User: The target is ribonuclease 3 from Listeria monocytogenes serotype 4a.

Target sequence: MNQWEELQESVGFDFKDVELLKQAFTHSSYVNEHRRENVKDNERLEFLGDAVLELTVSDYLFNKYPDMAEGHMTKMRAAIVCEPSLVEFAEAVHFSKYVRLGKGEEKAGGRTRPALLADVFESFIGALYLDNGIDKVVTFLERVIFPKIDAGAYLQTVDYKTQLQEIVQRDRDVLIEYDILGETGPAHNKAFDAQVIVNGQVLGKGSGRTKKQAEQSAAQFAINQLTHR

Starting binder: MIKIKVYDKENNRLIYAAYLYETKRRRYIKFDEYRIFPNGKFEYIISENKFPANTKEEVEKAIKEFKEYVKKRMEELGEDEDGYYKIEVEL

This is the structural model for those sequences.
Amino acid sequence: MNQWEELQESVGFDFKDVELLKQAFTHSSYVNEHRRENVKDNERLEFLGDAVLELTVSDYLFNKYPDMAEGHMTKMRAAIVCEPSLVEFAEAVHFSKYVRLGKGEEKAGGRTRPALLADVFESFIGALYLDNGIDKVVTFLERVIFPKIDAGAYLQTVDYKTQLQEIVQRDRDVLIEYDILGETGPAHNKAFDAQVIVNGQVLGKGSGRTKKQAEQSAAQFAINQLTHR
Amino acid sequence: MIKIKVYDKENNRLIYAAYLYETKRRRYIKFDEYRIFPNGKFEYIISENKFPANTKEEVEKAIKEFKEYVKKRMEELGEDEDGYYKIEVEL
């Protein structure tokens, strides 16, 4: 089984045009060493894949968070599709080993370069879209990206502590305090409980996987209490 | 399409999944794990093991292997909370 058959098996998609799949993993340095004919780099596929990824992530966020403000969704989308995130996803699916590099680029460490791997992830999305269509892209993202969104990894872009401060400190001399009440769960899968106290009164309680997340949750609860009458 | 998903019951967070991979050459099931650790780090783990899924009998065996995988991973992480998850199956 050649490397392109191995890749198709690994991602679980048949490509009708395997040359498109190869192109998605072809760096311009490789093209420079193979100028004879019909070897195209992945740059145009990356361009297309960027748009496809933006669309599919936007669609997912829109439907998952129907009450979330546009500004928050924009910040979440940026965090999801930024270079460090795309590198993480590319590493999880082991794309680095399929990249075709010129000898100089290989020697310079290109196979592990973050920007190169992020570009390959996007170009693969572009190629998958062209060959298999948008529904197959969504199927791929359901395994690779959407679970991290669902886990709440990107919700921290909302600053409820600041919002609470703005609401309650319209009157000067209001004191806001956060307490960590404790930890629950196993040592390697802890959850933290927090409360927020405003003018000596507990107004909110919350939990999270970190102390910061627990405090933000407590602040959100307090905001809801203060604005729902 | 075969999907078996294990969620944290309280926050509905996906923890484990078994997905069907189907190409013109092979039909098999692989296991995925989705973790957030106390430091906030997210980890996406794809099992290297492939379980044939061409027959009902093979699918039943793969489901059994998936349950064993989930149990082993929970033990490795110091967790033994069978009652804290729900399972969704789509065949």
């Amino acid at each position: 089984m050649n490397q392109w058959e191995e890749l198709q098996e690994s991602v679980g998609f048949d490509f009708k045009d395997v040359e498109l799949l190869k192109q998605a993993f072809t760096h311009s340095s490789y093209v420079n060493e193979h100028r004879r004919e019909n070897v195209k780099d992945n740059e145009r596929l990356e361009f297309l894949g960027d748009a496809v990824l933006e669309l599919t992530v936007s669609d997912y966020l829109f439907n998952k968070y129907p009450d979330m403000a546009e500004g928050h969704m924009t910040k979440m989308r940026a965090a999801i599709v930024c270079e460090p995130s795309l590198v993480e996803f590319a590493e999880a699916v082991h794309f680095s080993k399929y990249v075709r590099l010129g000898k100089g680029e290989e020697k310079a460490g290109g196979r592990t370069r973050p920007a190169l791997l992020a570009d390959v992830f996007e170009s693969f999305i572009g190629a998958l879209y062209l060959d298999n269509g948008i529904d197959k892209v969504v199927t791929f993202l359901e395994r690779v990206i959407f679970p991290k969104i669902d886990a709440g990894a990107y919700l921290q872009t909302v600053d409820y502590k600041t919002q609470l401060q703005e609401i309650v400190q319209r009157d000067r001399d209001v004191l806001i305090e956060y307490d960590i009440l404790g930890e629950t769960g196993p040592a390697h899968n802890k959850a933290f409980d927090a409360q927020v106290i405003v003018n000596g009164q507990v107004l909110g309680k919350g939990s999270g996987r970190t102390k910061k997340q627990a405090e933000q949750s407590a602040a959100q609860f307090a905001i809801n209490q203060l604005t729902h009458r | 399409m075969i999907k078996i998903k294990v969620y944290d019951k309280e926050n509905n967070r996906l923890i484990y999944a078994a997905y069907l991979y189907e190409t013109k050459r092979r039909r098999y099931i692989k296991f995925d794990e989705y973790r957030i650790f106390p430091n906030g780090k997210f980890e996406y783990i794809i099992s290297e093991n492939k379980f044939p899924a061409n027959t009902k009998e093979e699918v039943e065996k793969a489901i059994k292997e998936f349950k064993e995988y989930v149990k082993k991973r929970m033990e490795e992480l110091g967790e033994d909370e069978d009652g804290y998850y729900k399972i969704e199956v789509e065949l």

Every structure and binding outcome here comes from computation, not measurement. What does Asp32→Gly + Glu33→Asp + Tyr44→Arg do to the binder?

Expert: It ranks higher and becomes the current lead. Arg44 still touches target Ala92 but hydrogen-bonds to the backbone of Val144, where tyrosine used Arg143. The binder shifts, and its Leu14 and Tyr19 gain hydrogen bonds to the target backbone at Asp150 and Glu142. Gly32 and Asp33 make no lasting contact, though no mutation can be credited alone.

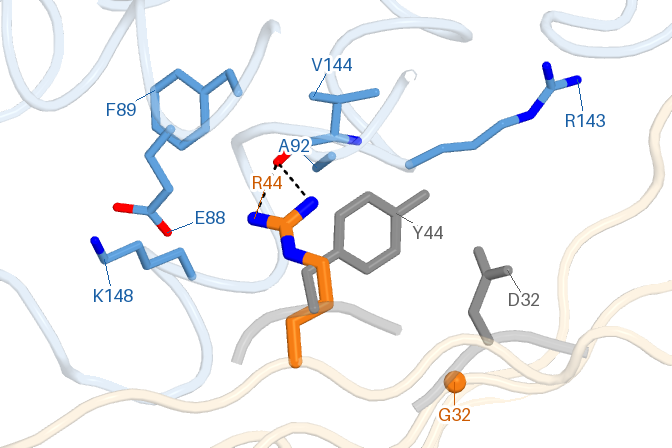
Tyr44→Arg and Asp32→Gly near target Ala92, Arg143 and Val144, with old side chains gray, new ones orange and target residues blue. Throughout, dashed lines are the polar contacts of just the one model drawn; a bond that most other predictions lack is treated as absent in the text.

User: What about Thr23→Leu + Arg25→Met + Tyr28→Lys?

Expert: This is predicted to bind far worse, so the lead stays. Binder Thr23 and Tyr28 hydrogen-bond to target Glu9, and Arg25 forms a salt bridge with target Glu5. The mutant cannot be placed reliably, perhaps because leucine and methionine offer these acids no polar partner.

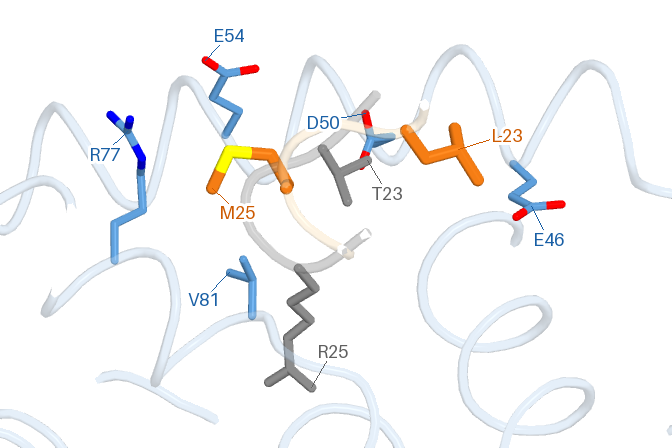
Arg25→Met and Thr23→Leu, with target Glu46, Asp50 and Arg77.

User: And Leu14→Arg + Thr23→Asn + Phe42→Ser?

Expert: The predicted effect is strongly negative, with no dependable binding position. In the lead, Leu14 rests on target Pro147, Phe42 on Ala151 and Ala153, and Thr23 against Gly12 and Phe13. Polar replacements plausibly weaken this packing.

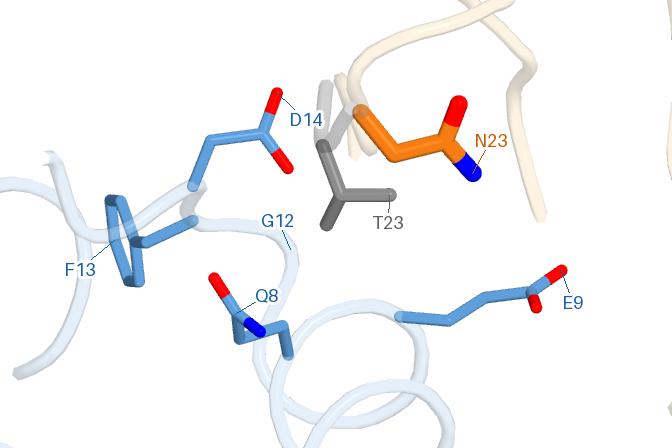
Thr23→Asn beside target Glu9, Gly12 and Asp14.

User: How does Tyr21→Asp fare alone?

Expert: It ranks far lower. The binder's ring lies across target Val11, Gly12 and Arg143, and without it the placement becomes uncertain. A short, charged aspartate probably cannot cover that surface, even with an arginine nearby.

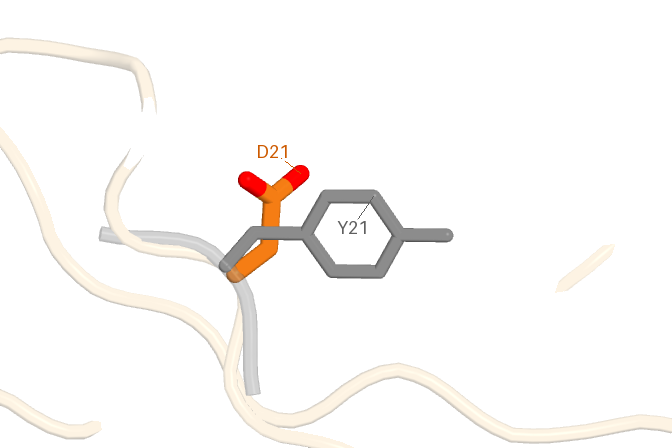
Close-up of Tyr21→Asp.

User: What does Lys24→Ala do?

Expert: It is predicted to be very harmful, leaving the docking unresolved. Binder Lys24 lies against target Asp14 and shares a backbone hydrogen bond with it. Alanine could keep such a bond, so lysine's length or positive charge probably matters.

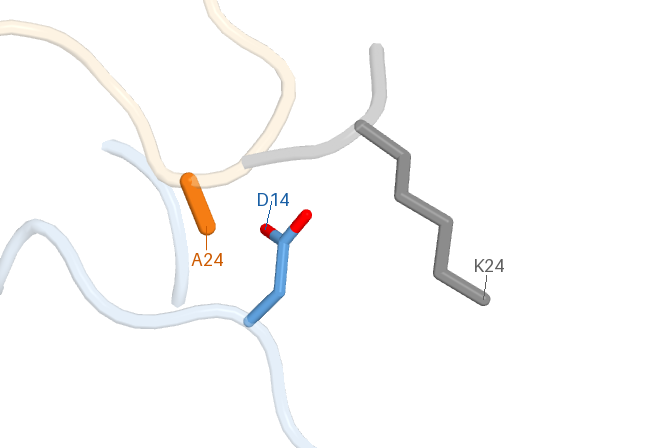
Lys24→Ala with target Asp14.

User: And Arg13→Leu + Tyr19→Phe + Glu22→Lys?

Expert: That step ranks much lower. Phe19 still meets target Arg143 but lacks the hydroxyl that bonds to the Glu142 backbone. Leu13 only grazes target Ala151, and Lys22, like the glutamate before it, only brushes Gly12. The binder shifts, its Lys3 trades target Glu142 for Asp150, and its Leu14 loses the backbone bond to Asp150.

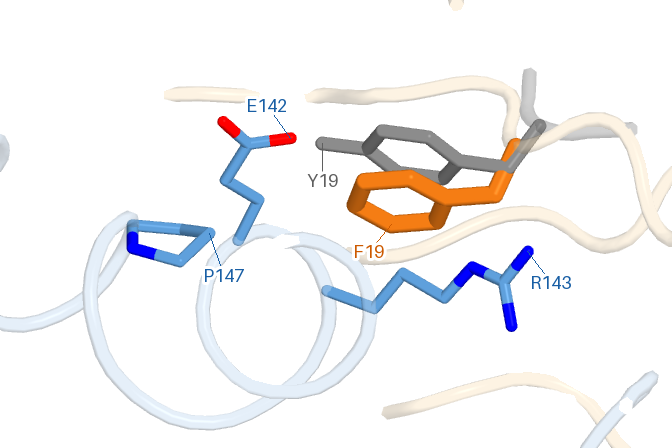
Tyr19→Phe near target Glu142, Arg143 and Pro147.

User: What comes of Met1→Gln + Tyr19→Asn + Arg25→Glu?

Expert: It is predicted to bind worse. Asn19 loses tyrosine's contacts with target Glu142 and Arg143, probably for lack of reach. Glu25 gives up the salt bridge to target Glu5, whose charge it now shares. Binder position 1 hardly touches the target either way.

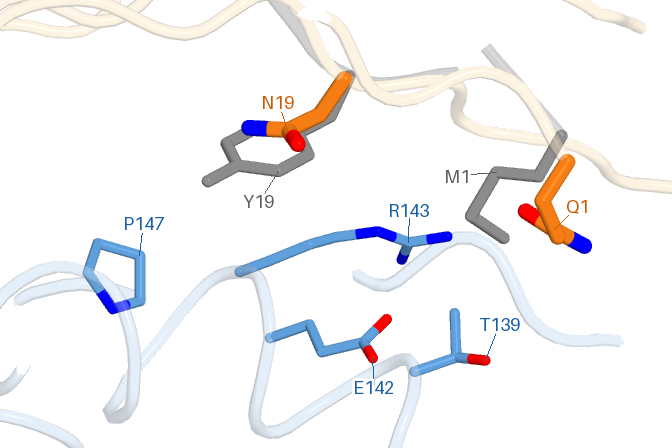
Tyr19→Asn and Met1→Gln near target Thr139, Glu142 and Arg143.

User: And Tyr28→Leu by itself?

Expert: It is predicted to be neutral and is not kept. The hydrogen bond to the target's Glu9 backbone disappears, so it seems dispensable, although new contacts from binder Met1 and Glu10 may compensate.

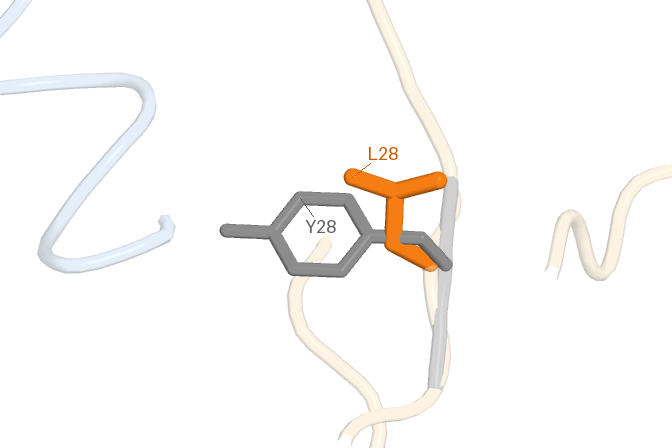
Close-up of Tyr28→Leu.

User: How about Arg13→Asn + Tyr21→Arg + Tyr28→His?

Expert: The predicted effect is sharply negative, and no trustworthy complex emerges. The replaced residues touch target Ala151, the Val11 and Gly12 patch, and Glu9, respectively. Losing Tyr21 is a likely cause, especially as arginine would bring a like charge toward target Arg143.

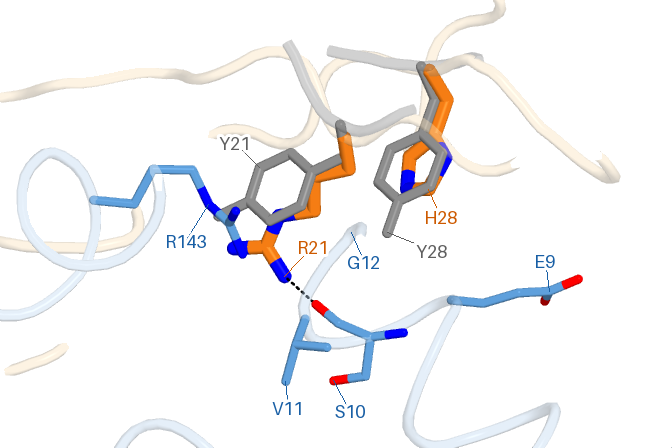
Tyr21→Arg and Tyr28→His near target Glu9, Val11 and Arg143.

User: What about Glu22→Lys + Arg26→Asn + Ile36→Val?

Expert: It ranks far below the lead, with its placement in doubt. Binder Arg26 lies against target Glu9, and Ile36 covers target Ala151 through Ala153. Shortening both could loosen two patches at once, and the charge reversal at 22 may contribute.

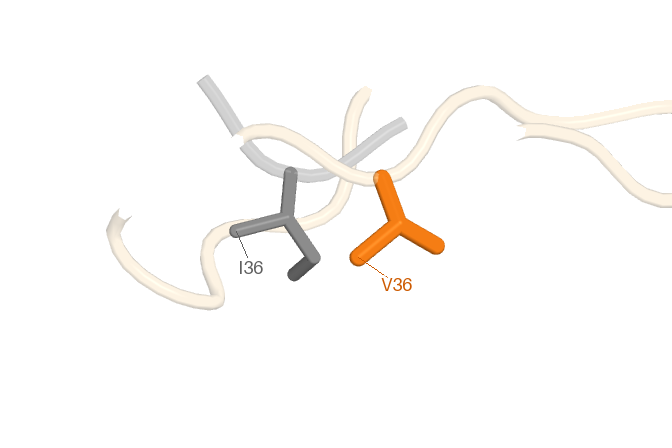
Close-up of Ile36→Val.

User: And Lys5→Tyr + Tyr21→Glu + Tyr28→Lys?

Expert: This is predicted to be highly deleterious, with no reliable arrangement. Binder Lys5 only skims target Asp150, and position 28 tolerates leucine. Suspicion falls on another acid replacing the Tyr21 ring.

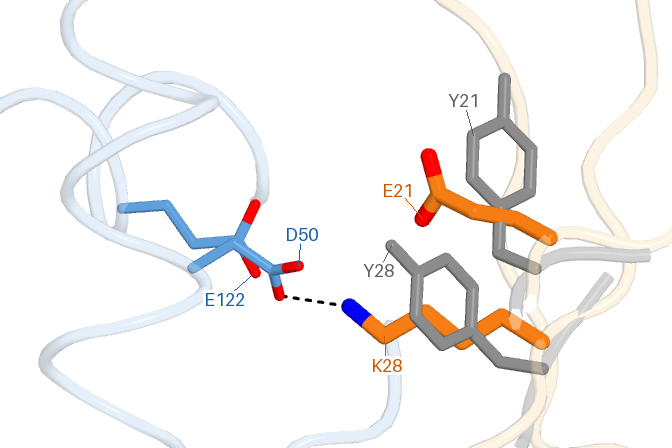
Tyr21→Glu and Tyr28→Lys, with target Asp50 and Glu122.

User: How does Tyr21→Ile + Glu22→Ser + Phe42→Glu compare?

Expert: It is predicted to bind much worse, and its new contacts are uncertain. The binder loses the rings covering target Gly12 and Ala151. Branched isoleucine may be a poor substitute for a flat ring, and glutamate probably suits the alanine patch badly.

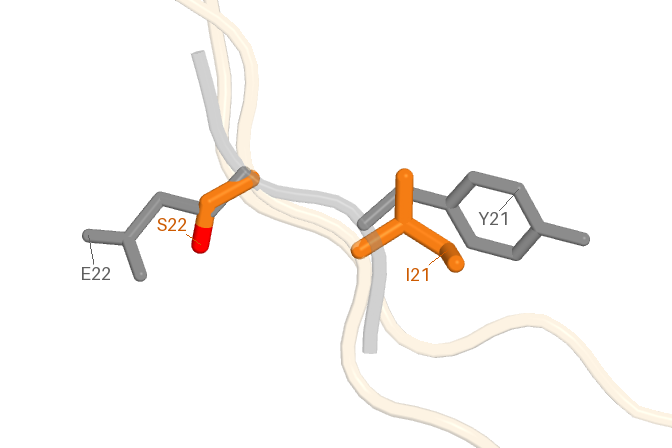
Close-up of Tyr21→Ile and Glu22→Ser.

User: And Glu22→Leu + Thr23→Lys + Tyr28→Lys?

Expert: It ranks far lower and finds no convincing position. Binder Thr23 fits among target Glu9, Gly12, Phe13 and Asp14. Lysine may be too long there despite the nearby acids, though this step does not isolate it.

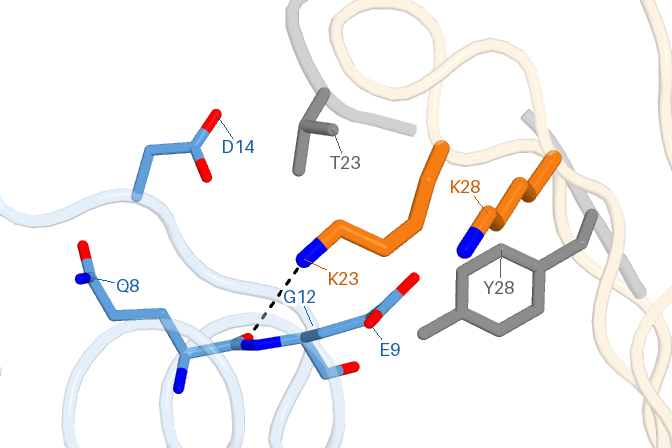
Thr23→Lys and Tyr28→Lys, with target Glu9, Gly12 and Asp14.

User: What does Met74→Lys do?

Expert: It is predicted to be beneficial and joins the current lead. Neither residue at this binder helix position steadily touches the target. Elsewhere, binder Arg13 gains packing with target Gly152 and Arg44 with Val144, while Tyr21 loses Val11. These changes do not clearly explain the gain.

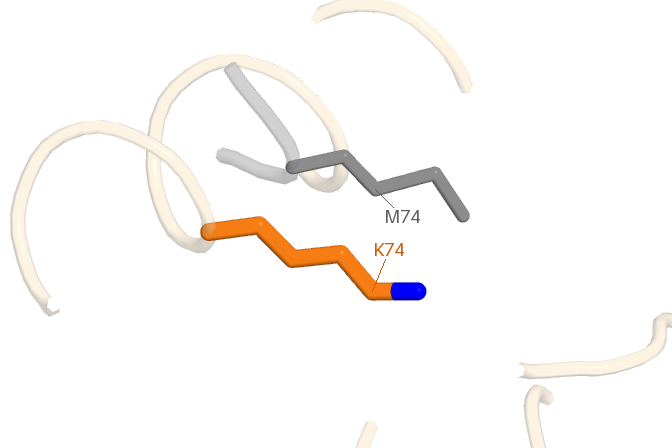
Close-up of Met74→Lys.

User: What about Arg13→Asn + Tyr19→His + Tyr28→Gln?

Expert: The predicted effect is negative. Asn13 gains a hydrogen bond to the target's Ala151 backbone, but His19 and Gln28 lose those to Glu142 and Glu9. Binder Phe42 also slips off target Ala151 and Ala153, so the losses seem to outweigh the new bond.

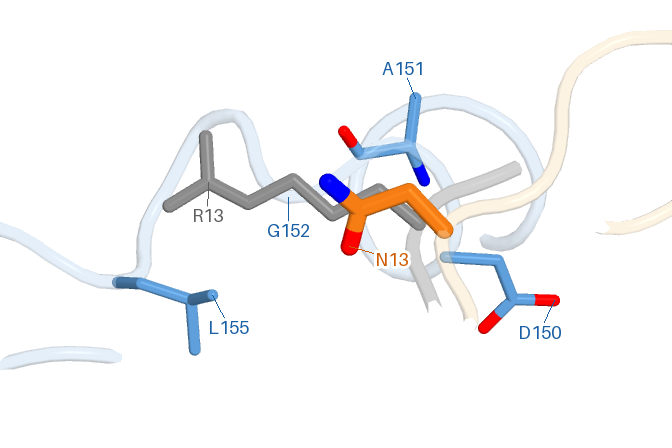
Arg13→Asn beside target Asp150, Ala151 and Gly152.

User: And Pro38→Trp?

Expert: It ranks lower. Proline makes no lasting contact, whereas tryptophan reaches target Ser207, and binder Asn39 picks up target Asn189 and Arg209. The added contacts do not explain the drop; proline may help shape this loop.

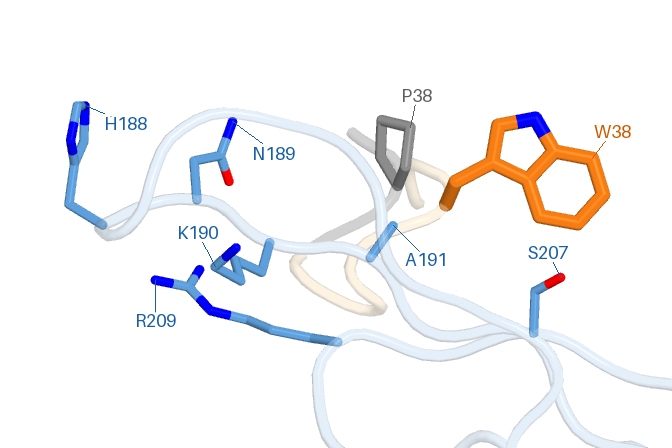
Pro38→Trp near target Asn189, Ser207 and Arg209.

User: How does Glu81→Lys + Gly83→Val + Glu90→Asp fare?

Expert: It is predicted to bind better and becomes the current lead. None of these positions steadily contacts the target, before or after. Binder Tyr21 regains target Val11, and Arg44 loses its packing on Val144. Valine might steady its strand better than glycine, but the contacts leave the gain unexplained.

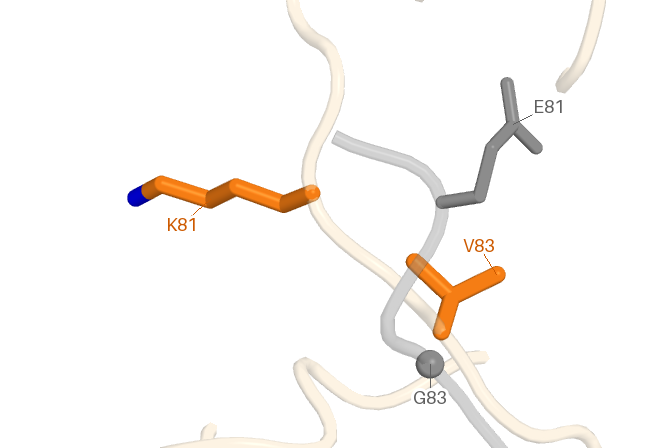
Close-up of Glu81→Lys and Gly83→Val.

User: And Ile36→Gly?

Expert: It is predicted to be severely harmful, with no well-defined complex. Binder Ile36 covers target Gly152 and Ala153. Glycine removes that nonpolar side chain and may also loosen the strand.

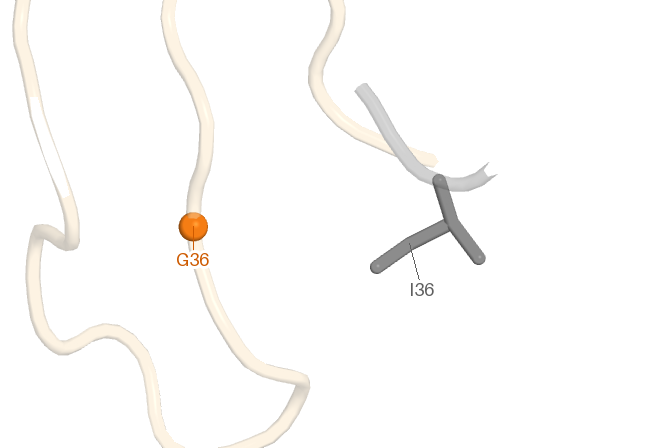
Close-up of Ile36→Gly.

User: What about Lys3→Arg + Lys5→Phe + Lys24→Tyr?

Expert: It ranks far lower, and its docking is unreliable. In the lead, Lys3 pairs with target Glu142, Lys5 brushes Asp150, and Lys24 holds Asp14. Losing Lys24 could be enough, judging by the alanine result.

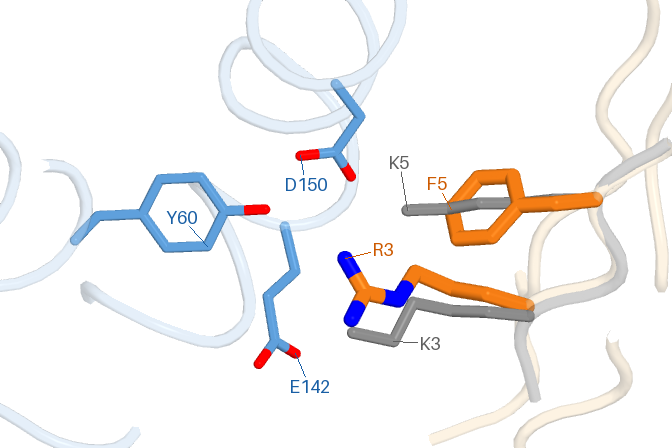
Lys3→Arg and Lys5→Phe, with target Tyr60, Glu142 and Asp150.

User: Which design ranks highest, and what does this target want?

Expert: The best design carries Asp32→Gly + Glu33→Asp + Tyr44→Arg + Met74→Lys + Glu81→Lys + Gly83→Val + Glu90→Asp and is predicted to bind far better than the start.

Its sequence: MIKIKVYDKENNRLIYAAYLYETKRRRYIKFGDYRIFPNGKFERIISENKFPANTKEEVEKAIKEFKEYVKKRKEELGEDKDVYYKIEVDL

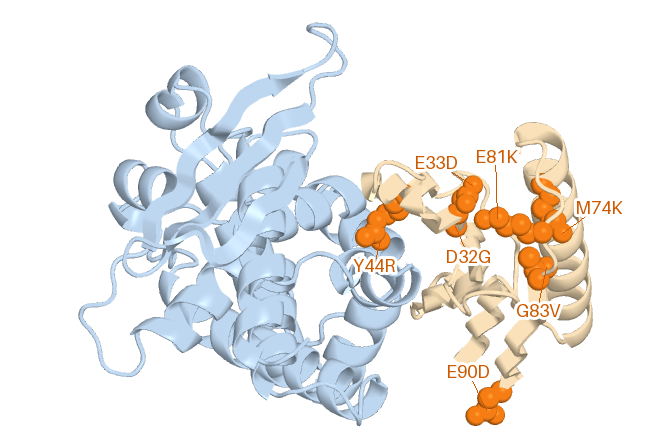
The final complex, with the target pale blue, the binder pale orange and side chains that differ from the start as orange spheres.

The predictions favor a binder sheet spanning two target regions, Glu5 to Asp14 and Glu142 to Ala153. Single mutations support a tyrosine ring at binder position 21 over target Val11, Gly12 and Arg143, lysine at 24 beside Asp14, and a bulky nonpolar residue at 36 against Gly152 and Ala153.

Combined mutations suggest, less firmly, keeping the binder's Leu14 and Phe42 hydrophobic, Thr23 compact, and Tyr19 and Arg44 able to hydrogen-bond to the target backbone. Binder Lys3 and Arg25 supply positive partners for target Glu142 and Glu5, while position 28 tolerates leucine.

The predictions disfavor putting charge on the ring-covered patches, trimming positions 24 or 36, and placing tryptophan at 38 despite its extra contacts. They also reward some mutations away from the interface, for reasons the contacts do not reveal.